Mutating a minibinder against a DinB family protein

The target is a bacterial DinB family protein, with this sequence: MQRAAIAEARAFDSWQDYQAALKRAIAPLTAEQLQRRLLPGLRTPGEIAEHIVFGRALHLHRTLGEQAEELTLLLRWGDADDPPHTATEILQGLELTWRFITGCLMRGSSTEAIPEEEIPIMQTIWGLLDHDLPHAGELSLLLGVAGLPGVEI

The minibinder starts out as: LSYGAFRLDREEVKRLIRELLDAVDRGEADEYIRRVAVEYPPDYKLLLEIIRKGLNTDDPEEREAFKDFVLRIIQ

Predicted structure:
């Protein structure tokens, strides 16, 4: 449907700016900045950023199954003994998961209709990004506590 | 899994999005988002900025299509 394709293109553009802002906030961070426990009882910036990647990978893997086998290594980021990741590794995880996210959005727009059986996929992708935002907000706050730029669209 | 210090409340999100849609129609979206940024945790501001980007078009058909999509998703 032309109306559905219009809406999906607008959705893609809006979330693309968020992805870029998230990457800009993380890209300059050193290992020390990522691992700094700024507030007692809260996660470090690295733990939050890693959780964003893991949460995306988990939901995409559950939604896409075999089509998302490439994401399986990111699922280890949820393990308690997974070592801290660098900004480069986190950015790679954000990019890899973003490729699968955009694949879902583009798949919906490549059909002229969004059948009812595909509505759960669209809601899963929005729910995944909705899951991102509390963590991105927390990351932005902690970076501000550290005197660093936050997640700014 | 742990979700950290912030959590988007579903009923609050619905209300804020509807108010944003009204503010966009009046050309008041920037002022509205600044008010939300003062009153709410940063995740609400991020969400509204994402939605405002999708509404930022001169084409009424595009704006209405995206508005309808957003309202459907947040039901």
């Amino acid at each position: 449907m032309q109306r559905a394709a219009i809406a999906e293109a607008r959705a893609f553009d809006s979330w693309q700016d968020y992805q870029a802002a998230l990457k800009r906030a993380i890209a300059p961070l050193t290992a020390e900045q990522l691992q700094r426990r700024l507030l007692p009882g809260l996660r470090t910036p690295g733990e939050i950023a890693e959780h964003i990647v893991f949460g995306r990978a988990l939901h995409l893997h559950r939604t896409l199954g075999e089509q998302a086998e490439e994401l399986t290594l990111l699922l280890r980021w949820g393990d308690a003994d997974d070592p801290p990741h660098t900004a480069t590794e986190i950015l790679q995880g954000l990019e890899l998961t973003w490729r699968f996210i955009t694949g879902c959005l583009m798949r919906g727009s490549s059909t002229e209709a969004i059948p009812e059986e595909e509505i759960p996929i669209m809601q899963t992708i929005w729910g995944l990004l909705d899951h991102d935002l509390p963590h991105a907000g927390e990351l932005s706050l902690l970076l501000g506590v550290a005197g660093l730029p936050g997640v700014e669209i | 899994l742990s979700y950290g210090a912030f959590r988007l409340d579903r009923e609050e999100v619905k209300r804020l999005i509807r108010e944003l849609l009204d503010a966009v129609d009046r050309g008041e979206a920037d002022e509205y988002i600044r008010r939300v940024a003062v009153e709410y945790p940063p995740d609400y501001k991020l969400l509204l900025e994402i939605i405002r980007k999708g509404l930022n078009t001169d084409d009424p058909e595009e704006r209405e299509a995206f508005k309808d999509f957003v309202l459907r998703i947040i039901q």

Every structure and binding effect we discuss is inferred by computation, and none is measured.

In round 1 we mutate the binder with L46→P and E64→R, and predicted affinity is lower. L46, in binder helix 3, rests against target A136, V151 and I153, while E64, in helix 4, has a backbone hydrogen bond with target R3. The variant cannot be placed reliably on the target. Proline may distort the helix, but we cannot separate the mutations. The starting sequence remains our working design.

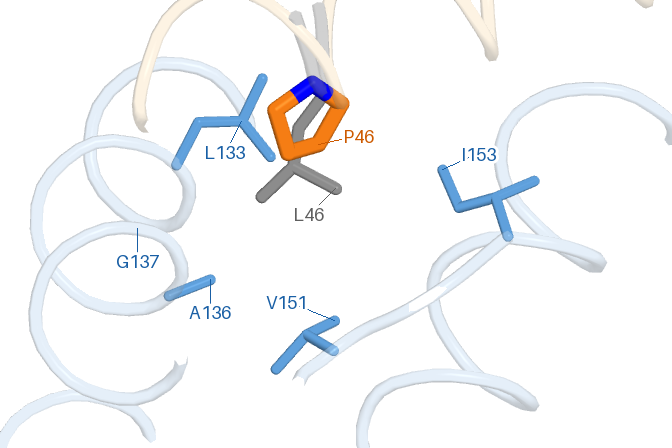
L46→P is laid onto the earlier pose near target A136, V151 and I153, with the old side chain gray, the new one orange and the target blue. Here and below, any dashes link polar atoms that lie close in one sampled model; the discussion ignores those that don't recur across predictions.

Round 2 pairs F6→I with L8→P, which is predicted to be harmless but brings no gain. In the binder's opening loop, F6 lies across target P134, G137, E138 and L141. Isoleucine meets H131 and P134 instead, and proline gives up L8's contact with P134. The pose shifts, and binder R7 gains a salt bridge to target D130, perhaps offsetting the losses. We keep neither mutation.

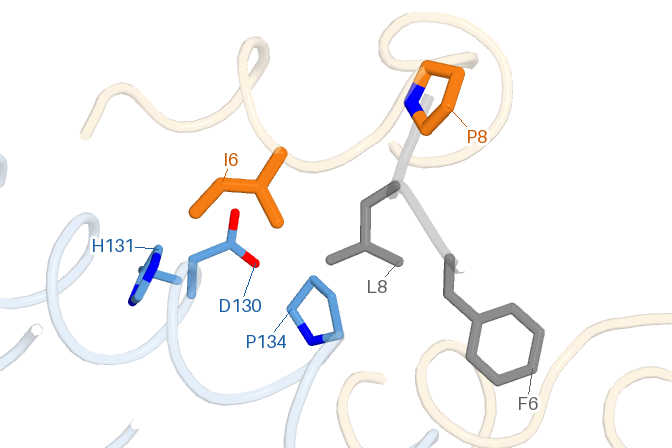
F6→I and L8→P appear near target D130, H131 and P134, with the old binder laid onto the new pose.

With L8→M and A65→E, round 3 underperforms in silico. Methionine trades target P134 for L133, and glutamate forms a salt bridge with target R3 but leaves target I6. Binder F6 also slips off target P134 and G137, so the new charge pair may not repay the lost packing.

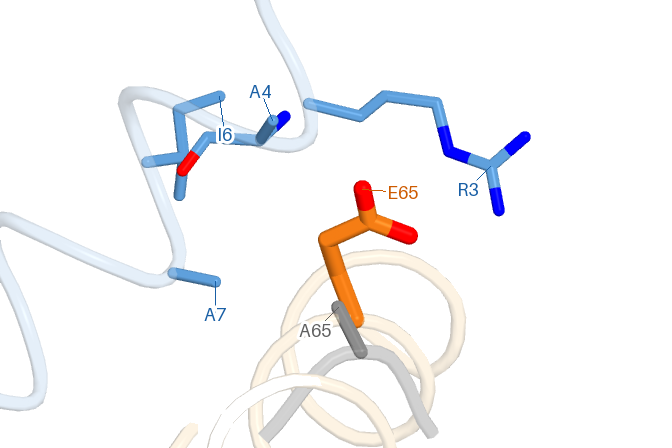
A65→E is shown beside target R3, I6 and A7.

Round 4 tries G54→A alone, and the variant is predicted to bind worse. Binder G54, at the end of helix 3, makes a backbone hydrogen bond with target R10. The alanine variant has no dependable pose, so we can only suspect that even a methyl group crowds this spot, or that the backbone needs glycine's flexibility.

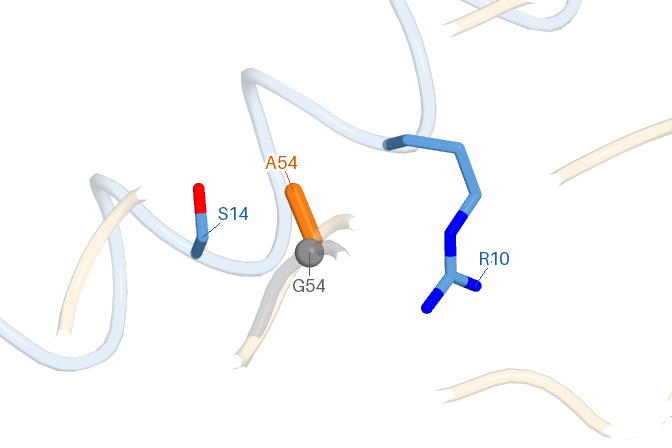
G54→A is shown with target R10 and S14.

For G4→W with G54→K, in round 5, predicted affinity is far lower. Binder G4 only grazes target R43 and E138, while G54 holds that bond to target R10. Again the variant's placement is uncertain. Long or bulky side chains may be hard to fit in place of these glycines, though either mutation could dominate.

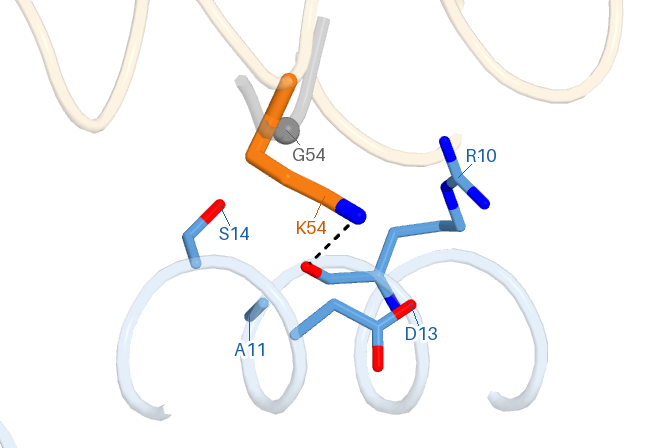
G54→K is drawn among target R10, A11, D13 and S14.

Round 6 brings R7→F, which is disfavored by the calculation. This binder loop arginine only brushes target P134, and the variant yields no trustworthy pose. The contacts do not explain the drop.

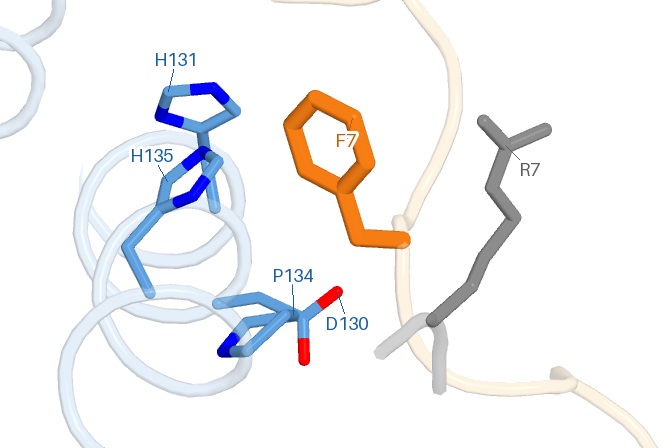
R7→F is laid onto the earlier pose beside target D130, H131, P134 and H135.

In round 7, G4→K is predicted to be harmful. Glycine's faint contacts with target R43 and E138 give way to a lysine with no lasting partner. Binder F6 loses target G137, and binder L46 loses target V151, suggesting that a change in the loop can disturb packing farther away.

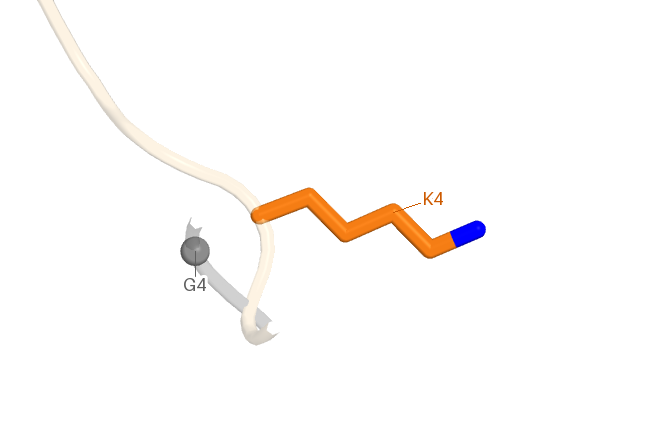
G4→K is shown with the old binder laid onto the new pose and no target residue close enough to draw.

Round 8 combines Y3→R with G54→A, and the pair underperforms in silico. Binder Y3 lightly touches target R43 and H135, whereas arginine settles on nothing. This time we can see the alanine: it keeps the backbone bond to target R10 and leans against that residue, but neighboring binder K53 loses its own bond to it. Alanine seems to fit, then, at some cost to the local geometry.

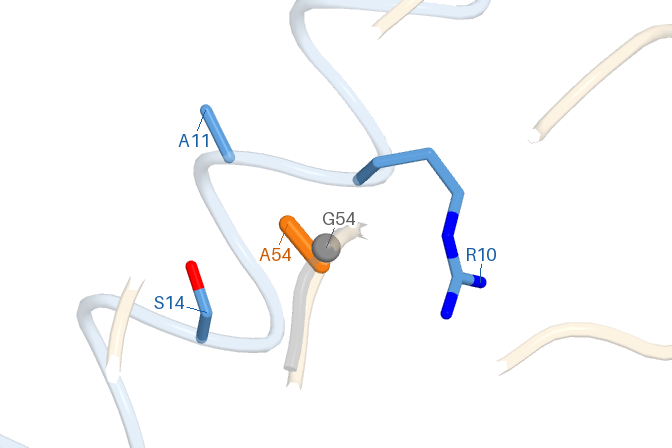
G54→A appears next to target R10, A11 and S14.

The mutations in round 9 are L8→Y and I50→V, and this design is predicted to bind worse. Binder I50, in helix 3, nestles among target S14, W15, Y18, L133 and I153. Valine gains a backbone hydrogen bond with S14 but reaches only S14 and W15, so it probably underfills a largely hydrophobic pocket. The tyrosine may contribute too, since it loses L8's hold on target P134.

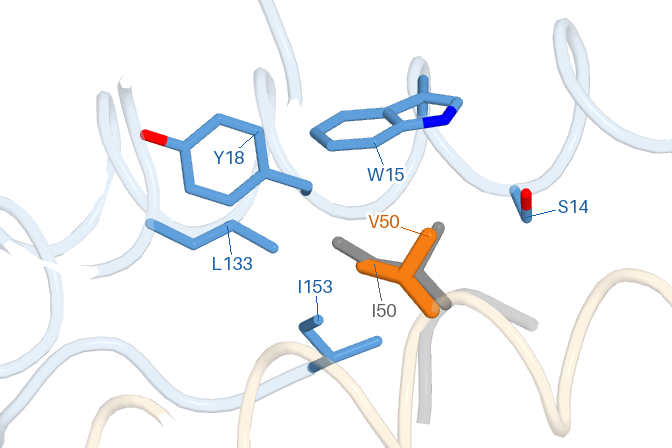
I50→V is shown among target S14, W15, Y18, L133 and I153.

Round 10 introduces S2→P and A5→R, and the calculation disfavors them. Binder S2 skims target R43, and A5 sits against target E138 with a backbone hydrogen bond. Neither replacement keeps a stable contact, even though arginine could in principle pair with that glutamate. Binder F6 also loses target P134 and G137, hinting at an unseated loop.

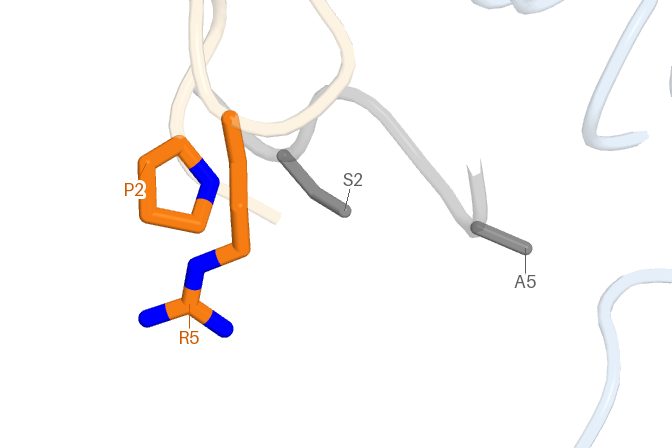
A5→R and S2→P are shown with the old binder laid onto the new pose and no target residue within drawing range.

When round 11 makes L1→D and E62→H, predicted affinity is lower. Binder L1 lies against target F54, while aspartate only grazes target L58 and R62. At binder position 62, histidine keeps target I6 but lets go of target R10. Losing either a greasy contact or an acid beside arginine could account for the result.

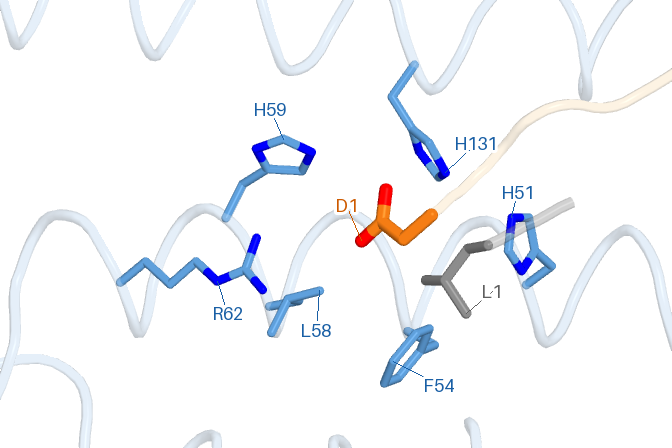
L1→D is drawn near target F54, L58 and R62.

Round 12, with G54→Q and F66→E, is predicted to be harmful. Glutamine retains the backbone bond to target R10 and adds packing on R10 and A11. Binder F66, in helix 4, covers those same residues, whereas glutamate touches target A7 and forms a salt bridge with R10. Once again a new charge pair is not enough, perhaps because the aromatic ring is gone and binder F6 loses target P134 and G137.

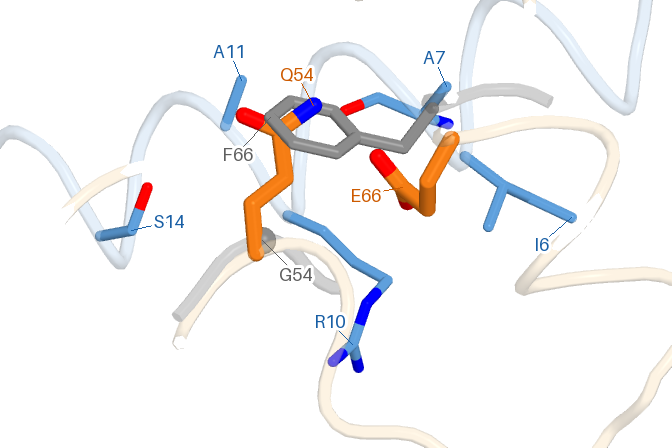
F66→E and G54→Q appear beside target A7, R10 and A11.

Round 13 tries D43→Q, and predicted affinity is higher. Both side chains, in binder helix 3, touch target L133 and P134, and a neutral amide plausibly suits that nonpolar patch better than a charge does. Binder E49 also gains contact with target I153. The backbone bond from binder A5 to target E138 disappears, as it does in many earlier rounds, so it seems dispensable. Q43 enters the working design.

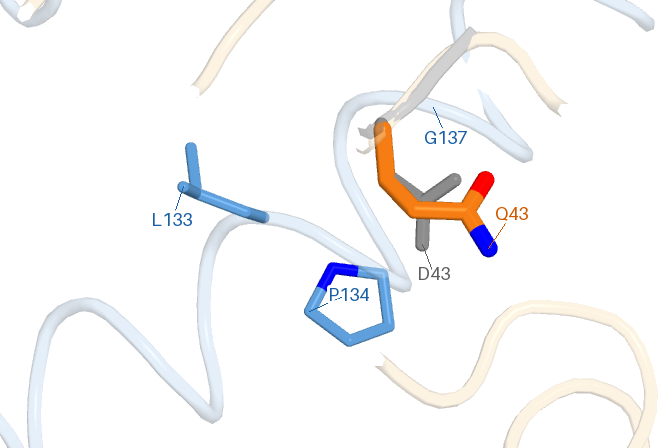
D43→Q is shown against target L133, P134 and G137.

In round 14, L47→Q with F66→W underperforms the new working design in silico. Position 47 still meets target L133, and position 66 still meets target R10 and A11. Elsewhere, though, binder I50 loses target I153 and binder E62 loses target R10. Glutamine may be too polar here, or tryptophan bulky enough to nudge its neighbors. Both are dropped.

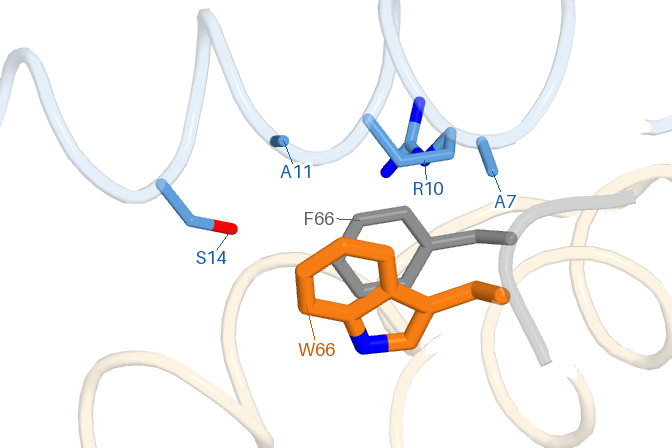
F66→W is drawn with target A7, R10, A11 and S14.

Round 15 combines L46→I and I73→M, and the result is predicted to bind better. Isoleucine at 46 keeps target A136 and V151 and exchanges I153 for Y18 and L133, so its branching may suit this hydrophobic surface. Binder I73, in helix 4, touches target M122 and W126, while methionine has no consistent contact in this model. That points toward position 46, but neither mutation is tested alone. We carry both forward.

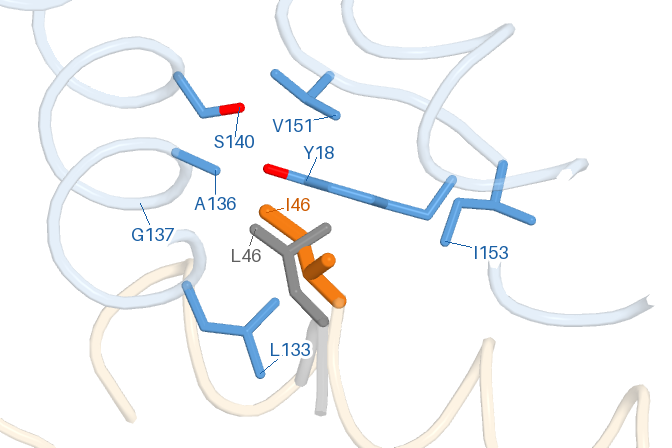
L46→I is shown among target Y18, L133, A136, V151 and I153.

E61→D and E62→D, in round 16, are favored by the calculation. Both shorten acidic side chains in binder helix 4. Position 61 leaves target I6 and only brushes target R3, while position 62 keeps I6 but loses its packing and salt bridge with target R10. These local losses do not explain a gain. Elsewhere, however, the binder's own R10, in helix 1, now lies against target W126 and forms a salt bridge with target D130, and binder L8 reaches target L129. The shorter acids may let the binder settle differently. Both join the working design.

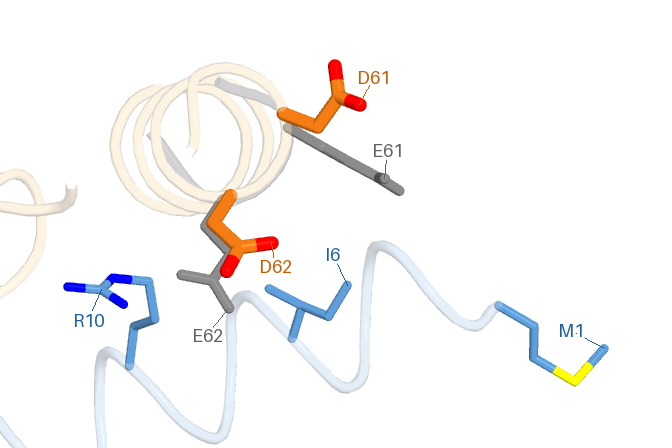
E62→D and E61→D appear near target M1, I6 and R10.

Round 17 makes P42→S and Q43→Y, and predicted affinity is far lower. Binder P42 sits against target G137, which serine hardly reaches. Tyrosine keeps target L133 and P134 and extends onto G137. Meanwhile binder F6 loses G137, and binder L8 moves from target L129 and L133 to D130 and P134. The large ring may displace the loop, or helix 3 may miss proline's rigidity. We keep neither.

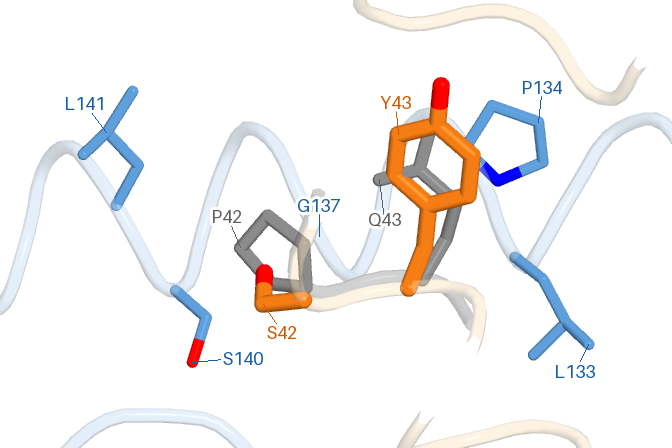
Q43→Y and P42→S are drawn beside target L133, P134 and G137.

The best design overall comes from round 16. It carries D43→Q, L46→I, E61→D, E62→D and I73→M, and is predicted to bind far better than the start, with a confidently modelled interface. Its sequence is: LSYGAFRLDREEVKRLIRELLDAVDRGEADEYIRRVAVEYPPQYKILLEIIRKGLNTDDPDDREAFKDFVLRMIQ

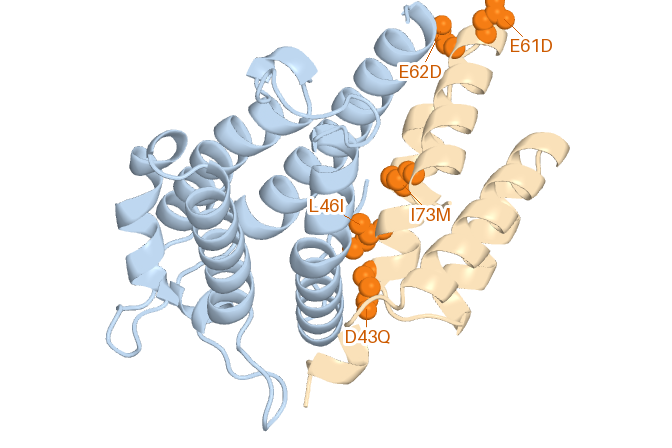
The whole final complex is shown with the target pale blue, the binder pale orange and side chains that differ from the start as orange spheres.

So what does this target want? The predictions favor a hydrophobic center on binder helix 3: I50 in the pocket around target W15 and Y18, I46 against target Y18, A136 and V151, and L47 against target L129 and L133. Beside it they prefer neutral glutamine to aspartate at binder position 43, and retain P42 and the loop's F6 and L8, which together cover the target helix from L129 to L141.

On binder helix 4, the favored design has F66 over target R10 and A11, F69 and M73 against target M122 and I125, and short acids at 61 and 62. Its modelled salt bridges join binder R10, K53 and D68 to target D130, D17 and R3, respectively.

The predictions argue against replacing binder G54, where every variant tried scores lower, and against lysine at 4 or phenylalanine at 7. More tentatively, since these come in pairs of mutations, they disfavor proline at 46, a smaller residue at 50, and serine at 42 with tyrosine at 43. Nor do they reward the new salt bridges at 65 and 66, which arrive alongside losses in existing packing.